The target is the bacterial MmcQ protein: MNREQFIQYISDEYGVDEEYLFAKHPLFCVFRHSNNRKWFAVVMDVPKNKLGLEGADALDVVNLKCDPILIGSLRKEPGVFPAYHMSKANWVSVALDGSVPDEQIKLLLDMSYDATAPKIKRKAKQS

The starting antibody Fv, numbered sequentially along each chain: VH: QVQLVQSGAEVKKPGASVKVSCKAFGYTDRRGSFHWVRQAPGQGLEWVGWIMGAFPITNYAQKFQGRVTMTRDTSISTAYMELSRLRSDDTAVYYCARDDPRLRALAIWGQGTMVTVSS VL: DIQMTQSPSSVSASVGDRVTIACRASESISNYLNWYQQRPGKAPQLLIYAASRLQSGVPSRFSGSGSGTDFTLTINSLQPEDFATYYCQQFSYFSSTFGGGTKLEIK

Computed backbone of the complex, before any changes:
Amino acid sequence: MNREQFIQYISDEYGVDEEYLFAKHPLFCVFRHSNNRKWFAVVMDVPKNKLGLEGADALDVVNLKCDPILIGSLRKEPGVFPAYHMSKANWVSVALDGSVPDEQIKLLLDMSYDATAPKIKRKAKQS
Amino acid sequence: QVQLVQSGAEVKKPGASVKVSCKAFGYTDRRGSFHWVRQAPGQGLEWVGWIMGAFPITNYAQKFQGRVTMTRDTSISTAYMELSRLRSDDTAVYYCARDDPRLRALAIWGQGTMVTVSS
Amino acid sequence: DIQMTQSPSSVSASVGDRVTIACRASESISNYLNWYQQRPGKAPQLLIYAASRLQSGVPSRFSGSGSGTDFTLTINSLQPEDFATYYCQQFSYFSSTFGGGTKLEIK
């Protein structure tokens, strides 16, 4: 799954469109809940060396919120990194270059969406 | 619709191991995790552990640490639970169940597998 | 591990009665609490998730409430098929714990 496919997937499955909030970073976009306005996904183009990889070429990633207990295990998985720009204790960065299986990205996205949702009622996703 | 079908009943001696399988049929979102829950005769439900959906990541209840191993084979949509060094108080029905990450709940259950540990 | 205390352990009631079952967590679990029904000889079935949301196909006579540590399952106007054992469950992506169960018996 690449950046464009990921953005389309969230729009199709969650009914949430990307917001471009950073004038100096035109490719950074956020996805937030409509009711509490919390961010549940942040897409960025990040230089590879900022992720512990070789080179300065940009890699598209998405930051997703995760339970702190799982983060250590998740960061050992291919294409999952310590979060760029956000709390490394609560977030991971996931590659959007096609190297990470779609089902892994979708699972982490569902977990992030739920972890940031309002505690009383969640907006139900159409089954 | 999704259906979970478990392997058949097992009779084991103390000290042996047992491996129970759980195969998913029908529409299957590969994101769902497999959970294992047991119930001794006349007793309540006891969570044993889970294997995370699309990842080879597991977590086990403290009581089972060091005796249980959960694995999966995604090519055949099957999860496994292996319990070693069996004792008579491991006699129970072992259920597999599938979560939905968005519900944080066990929406789909297998039929259960009776494991009897006796001399 | 989080402890889940369920009460009462059993209750006798008649068809048409209103029954309330309580579940208490040893620490705050927000609304990450589920309720299951188990009929004799059958696998458990999900009734309520996120403390108060009914699973698809569950009759509206079932309701859940609570948050934090104290949760309640209520069954209004009991039907013959409601005589079963009920379990609460705290759920997270990293662990889970069930309550001890409440057996609902016909009077």

The structures and binding effects described here, however plausible, are computed rather than measured.

## Candidate 1

With heavy-chain R30L/R102E, computed binding goes down relative to the starting design, which remains the reference. Heavy-chain Leu30 rests against target Glu103, as the arginine did. Heavy-chain Arg102, however, had a hydrogen bond to target Tyr14 and a salt bridge to target Asp110, and glutamate finds no lasting partner. Reversing the charge beside an acidic residue is the likelier cause.

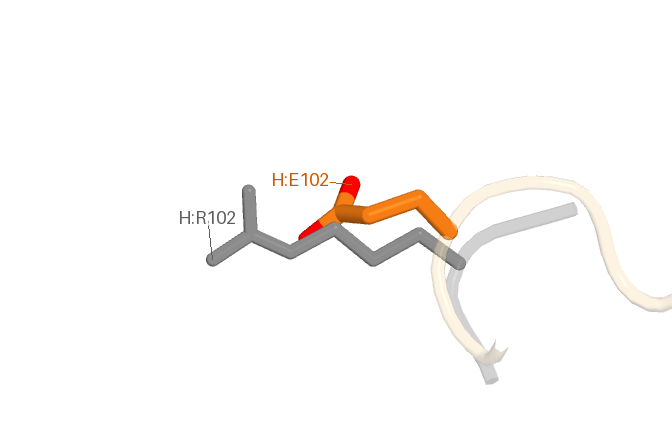
Heavy-chain R102E, with the old binder laid onto the new pose, shows the old side chain in gray and the new in orange; target residues, blue in close-ups, are too distant to be drawn here. In every panel, a dashed line is a polar contact in that particular model; the discussion ignores those that don't recur across predictions.

## Candidate 2

Heavy-chain R31W/R102D/R104V is expected to hurt badly. In the reference, heavy-chain Arg31 and Arg102 pair with target Asp110, and heavy-chain Arg104 with target Asp114. The candidate cannot be placed reliably on the target, so its contacts are unknown. Stripping so much positive charge from opposite an acidic helix plausibly explains the loss, though no single change can be blamed.

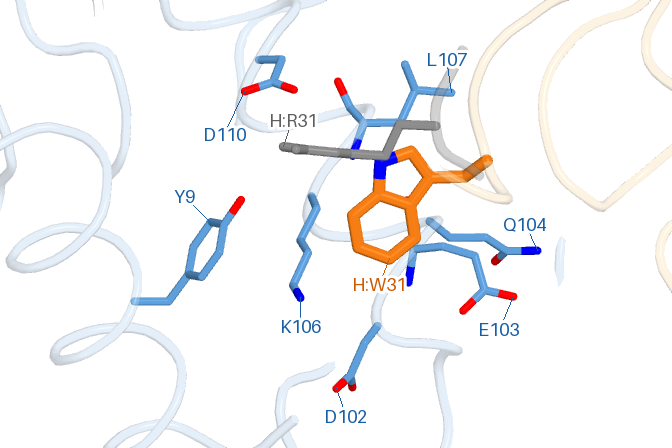
Heavy-chain R31W is laid onto the earlier pose, near target Tyr9, Glu103, Lys106, Leu107 and Asp110.

## Candidate 3

For heavy-chain F55W with light-chain Y93W, the predicted effect is strongly negative. Heavy-chain Phe55 sits among target Leu74, Glu77, Gln104, Leu107 and Leu108, while light-chain Tyr93 lies against target Met111. With both rings enlarged, no trustworthy binding arrangement emerges. One of the tryptophans may be too bulky for its site, but this candidate alone cannot say which.

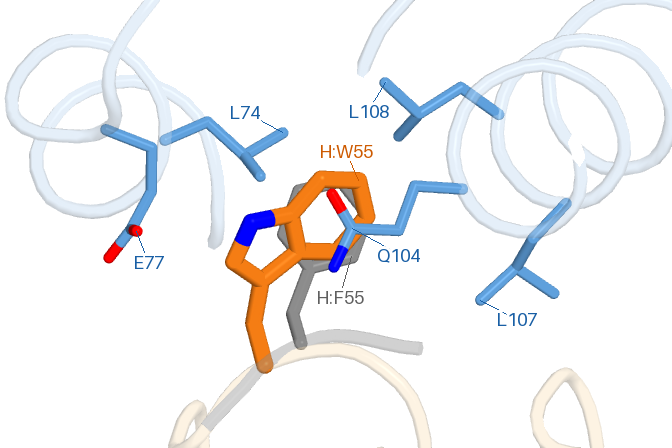
Heavy-chain F55W is shown among target Leu74, Glu77, Gln104, Leu107 and Leu108.

## Candidate 4

Light-chain R53T/Y93W is expected to help, and both changes enter the reference. Where light-chain Tyr93 met only target Met111, tryptophan also covers target Leu107 and Asp110 and forms a hydrogen bond to target Asp114. A broad ring with a donor nitrogen suits this mix of greasy and acidic surface. Light-chain position 53 has no stable contact before or after, so Trp93 probably supplies the gain. That also makes heavy-chain F55W the main suspect in candidate 3.

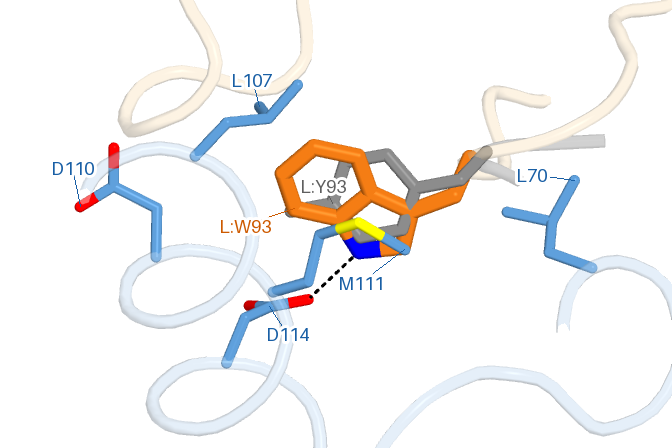
Light-chain Y93W is shown with target Leu70, Leu107, Asp110, Met111 and Asp114.

## Candidate 5

Computed binding goes down sharply with heavy-chain G53S/F55V. In the reference, heavy-chain Gly53 only grazes target Leu107, and heavy-chain Phe55 occupies the leucine-rich patch beside it. The candidate has no dependable pose to inspect. Valine may be too short to fill that patch, or the loop may need glycine's flexibility.

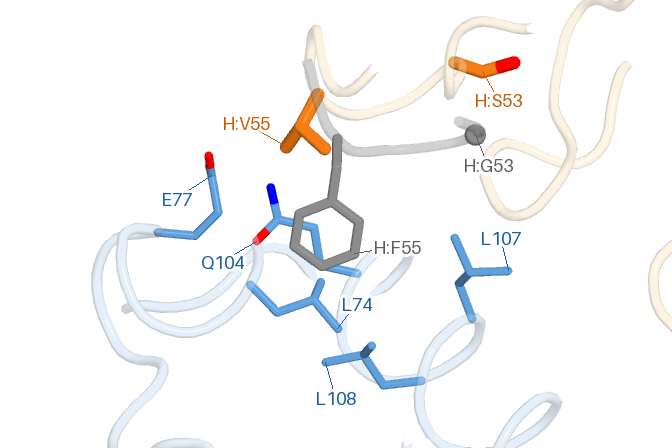
Heavy-chain G53S/F55V is laid onto the earlier pose, beside target Leu74, Glu77, Gln104, Leu107 and Leu108.

## Candidate 6

Heavy-chain M52F with the light-chain reversion W93Y has a negative predicted effect. Heavy-chain Phe52 keeps methionine's contacts with target Leu107 and Met111 and adds target Leu70, but the restored tyrosine holds nothing steadily. The antibody shifts, and heavy-chain Arg31 and Arg102 lose their salt bridges to target Asp110, although Arg102 picks up target Asp114. Either change could drive the shift; a local gain in packing can come with losses elsewhere.

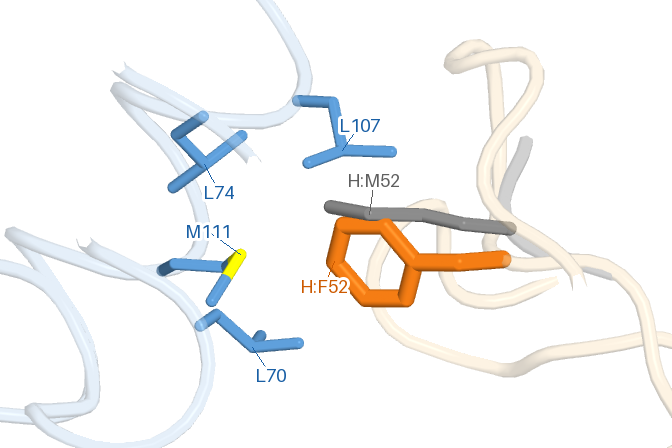
Heavy-chain M52F appears with target Leu70, Leu74, Leu107 and Met111.

## Candidate 7

Heavy-chain G53P/F55Y/R104G is expected to hurt severely. No reliable pose results, so any explanation rests on the old contacts. Proline constrains the backbone where glycine was flexible, tyrosine brings a hydroxyl to a largely hydrophobic site, and glycine cannot replace the salt bridge from heavy-chain Arg104 to target Asp114. Any of these could contribute.

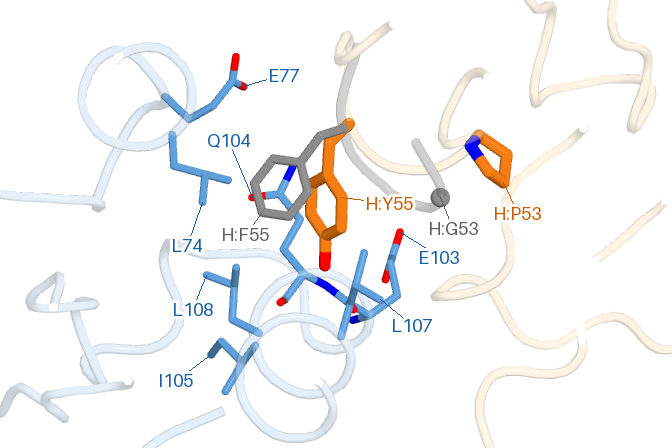
Heavy-chain G53P/F55Y is laid onto the earlier pose, among target residues including Leu74, Gln104, Leu107 and Leu108.

## Candidate 8

With heavy-chain R31S/R104K, computed binding goes down. Heavy-chain Arg31 lay along target Glu103, Lys106 and Leu107, with a hydrogen bond to target Tyr9 and a salt bridge to target Asp110; serine keeps none of this. Heavy-chain Lys104 retains the charge but only brushes target Asp114, and heavy-chain Arg102 also loses its bridge to target Asp110. Reach and shape appear to matter alongside charge.

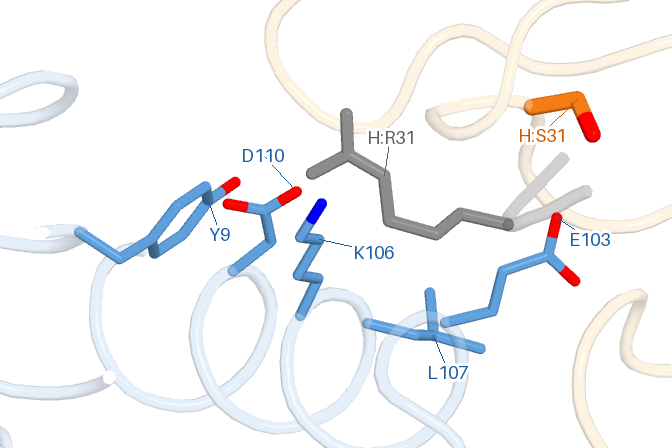
Heavy-chain R31S is shown with target Tyr9, Glu103, Lys106, Leu107 and Asp110.

## Candidate 9

For heavy-chain A54V with light-chain N31Y, the predicted effect is positive, and this candidate becomes the reference. Heavy-chain Val54 preserves alanine's packing against target Glu103 and Gln104 and its backbone hydrogen bond to the latter, while its extra carbons reach target Leu107. Light-chain Asn31 had no consistent partner, whereas tyrosine donates a hydrogen bond to the backbone of target Pro118 and lies along target Lys119, Ile120 and Lys121. Heavy-chain Arg31 gives up its packing against target Glu103. Both changes add contact, so the credit cannot be divided here.

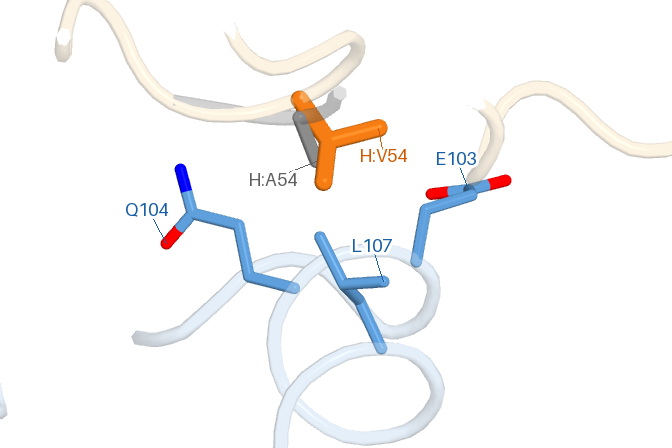
Heavy-chain A54V appears beside target Glu103, Gln104 and Leu107.

## Candidate 10

With heavy-chain R30E and light-chain S52D/F94I, computed binding goes up, and all three changes are carried forward. Light-chain Asp52 forms a salt bridge with target Lys121, where serine had no steady partner. Light-chain Ile94 stays against target Asp67 and trades target Ile69 for Leu70.

Heavy-chain Glu30 gives up the salt bridge that arginine made to target Glu103 in the previous reference, but heavy-chain Arg31 takes it over. Heavy-chain Asp29 now sits near the same glutamate, a potential repulsion. The new pairing with target Lys121 is a plausible source of the gain, though it is not tested alone.

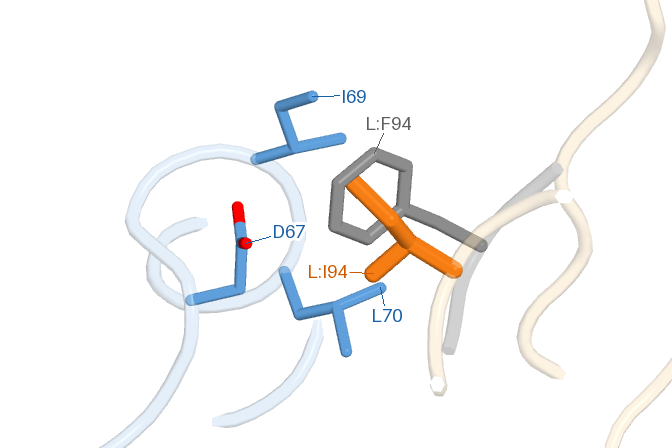
Light-chain F94I is shown with target Asp67, Ile69 and Leu70.

## Candidate 11

Heavy-chain F55M with light-chain D52F is expected to hurt. Heavy-chain Met55 keeps most of the ring's neighbors but misses target Leu107, and light-chain Phe52 forfeits the bridge to target Lys121. The pose moves, and packing is lost between heavy-chain Arg104 and target Asp114, and between light-chain Tyr31 and target Lys121. Both poorer hydrophobic fit and the missing charge pair may count.

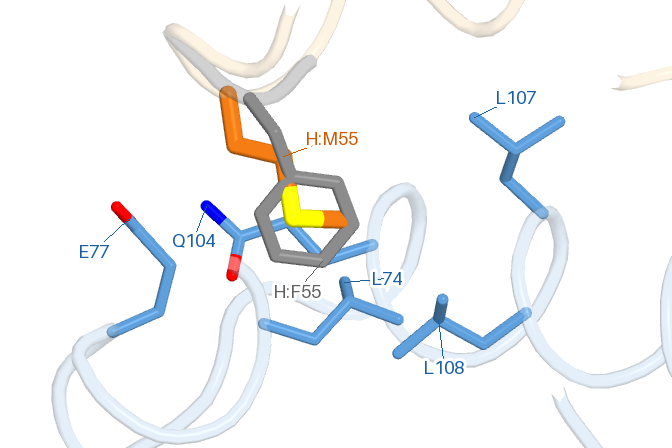
Heavy-chain F55M appears among target Leu74, Glu77, Gln104, Leu107 and Leu108.

## Candidate 12

The predicted effect of heavy-chain R31K with light-chain S30D is negative. Heavy-chain Lys31 preserves arginine's packing and its bridge to target Asp110, but loses the hydrogen bond to target Tyr9 and the bridge to target Glu103. Its amine probably cannot span as many partners as arginine's broad guanidinium group. Light-chain Asp30 exchanges serine's hydrogen bond to the backbone of target Lys119 for a salt bridge with that residue.

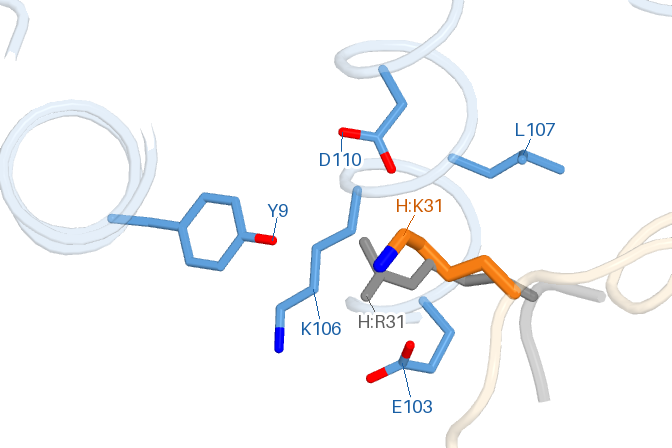
Heavy-chain R31K is shown with target Tyr9, Glu103, Lys106, Leu107 and Asp110.

## Candidate 13

Light-chain S30D/T53N/S95T leaves computed binding about level, and the reference stays. Light-chain Asp30 still touches target Lys119 but lacks the backbone hydrogen bond. Light-chain Thr53 by now has a hydrogen bond to target Lys121, which asparagine loses, and light-chain position 95 has no regular contact either way. Heavy-chain Met52 moves from target Met111 to Leu70, which heavy-chain Trp50 releases. The lost hydrogen bonds seem to be worth little, perhaps because water can replace them.

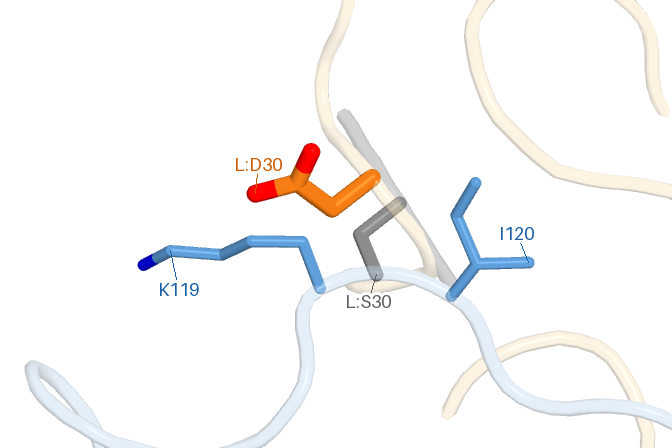
Light-chain S30D appears beside target Lys119 and Ile120.

## Candidate 14

Combining heavy-chain R31K with light-chain T53N sends computed binding down. Heavy-chain Lys31 again holds target Asp110 without the polar links to target Tyr9 and Glu103, and here it also leaves target Leu107. Light-chain Asn53 loses hold of target Lys121. Since T53N was tolerated in candidate 13, the lysine is the more probable cause.

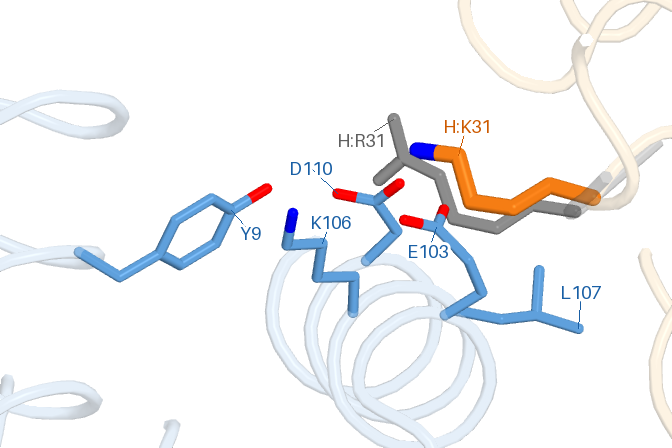
Heavy-chain R31K appears among target Tyr9, Glu103, Lys106, Leu107 and Asp110.

## Candidate 15

Heavy-chain R31K with light-chain S30D/T53N is expected to hurt. The lysine lacks the same polar links, the light-chain changes remove hydrogen bonds to target Lys119 and Lys121, and heavy-chain Arg102 loses a salt bridge it has in the reference with target Glu13. Candidate 13 carried both light-chain changes, along with S95T, at no clear cost. That comparison strongly suggests that heavy-chain position 31 needs arginine itself, beyond its charge.

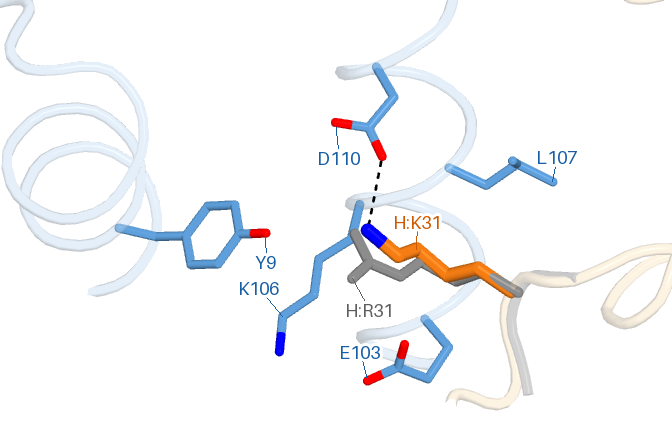
Target Tyr9, Glu103, Lys106, Leu107 and Asp110 are drawn around heavy-chain R31K.

## Candidate 16

For light-chain S30V/Y31A, the predicted effect is roughly neutral, and neither change is kept. Valine loses the hydrogen bond to the backbone of target Lys119, and alanine no longer reaches target Lys121. Elsewhere, heavy-chain Met52 gains target Leu107 and light-chain Ile94 gains target Ile69, while heavy-chain Arg104 stops packing against target Asp114. Those gains may compensate, or light-chain Tyr31 may contribute little in this reference.

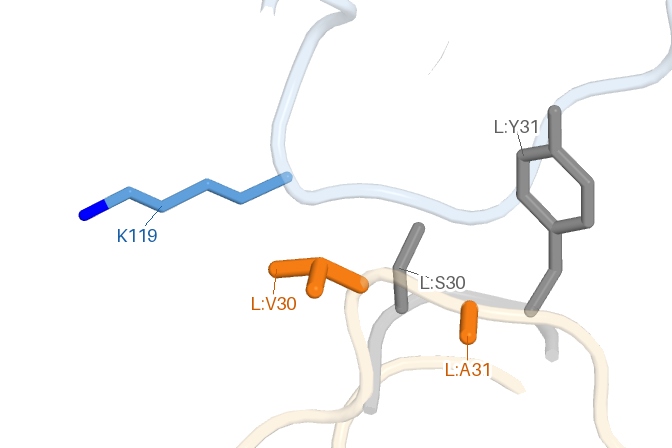
Light-chain S30V/Y31A is shown near target Lys119, with the old binder laid onto the new pose.

## Candidate 17

With heavy-chain D29E/R31N, computed binding goes down steeply. Heavy-chain Glu29 only skims target Glu103, where aspartate had placed a like charge nearby. Heavy-chain Asn31 retains just target Leu107, losing the hydrogen bond to target Tyr9 and the bridges to target Glu103 and Asp110. Heavy-chain Trp50 also parts from target Leu70. Replacing the long, charged arginine with a short, neutral side chain probably does most of the damage.

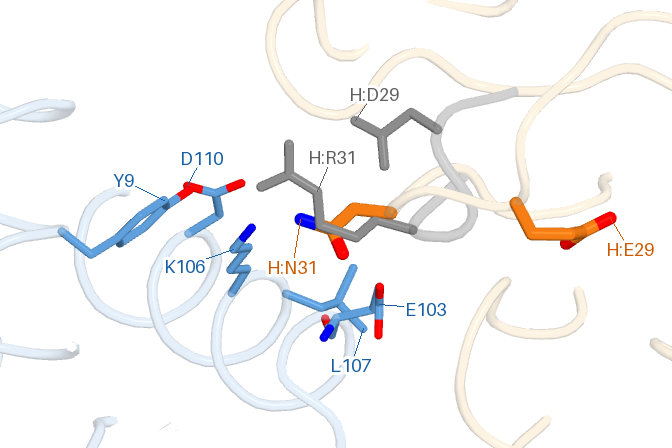
Heavy-chain D29E/R31N is shown with target Tyr9, Glu103, Lys106, Leu107 and Asp110.

## What the predictions favor

The best design is candidate 10, which carries heavy-chain R30E/A54V and light-chain N31Y/S52D/R53T/Y93W/F94I. Its interface is modelled with confidence, and its predicted binding is far better than that of the starting design.

Its sequence: VH: QVQLVQSGAEVKKPGASVKVSCKAFGYTDERGSFHWVRQAPGQGLEWVGWIMGVFPITNYAQKFQGRVTMTRDTSISTAYMELSRLRSDDTAVYYCARDDPRLRALAIWGQGTMVTVSS VL: DIQMTQSPSSVSASVGDRVTIACRASESISYYLNWYQQRPGKAPQLLIYAADTLQSGVPSRFSGSGSGTDFTLTINSLQPEDFATYYCQQFSWISSTFGGGTKLEIK

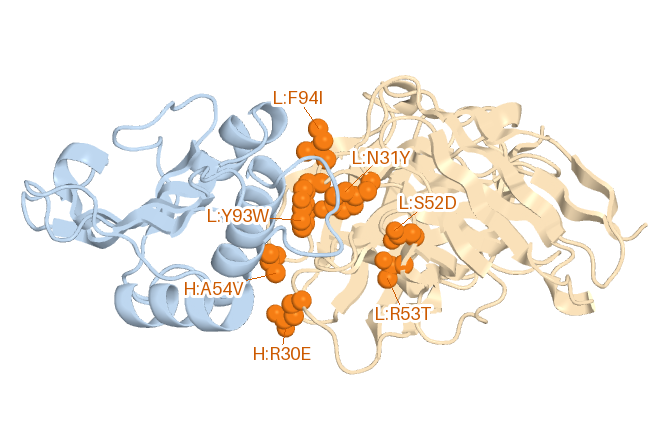
The whole final complex is shown with the target in pale blue, the antibody in pale orange and the side chains that differ from the start as orange spheres.

The predictions favor arginines at heavy-chain positions 31, 102 and 104, facing the acidic target residues Glu13, Glu103, Asp110 and Asp114. The evidence is strongest for heavy-chain Arg31, which combines packing, salt bridges and a hydrogen bond to target Tyr9.

On the target's hydrophobic surface, they favor a close fit: phenylalanine at heavy-chain position 55, among target Leu74, Leu107 and Leu108, with a small hydrophobic residue such as valine at heavy-chain 54 and glycine retained at 53. Light-chain position 93 does best with tryptophan, which covers target Leu107 and Met111 while bonding to target Asp114. An aspartate at light-chain 52, opposite target Lys121, appears useful, whereas light-chain positions 30, 31, 53 and 95 seem more forgiving.

The predictions argue against shortening, neutralizing or reversing the interface arginines, against treating lysine as their equivalent, and against replacing heavy-chain Phe55. Every candidate with a larger, smaller, more polar or more flexible side chain at that position is expected to bind less well, although each also carried other changes.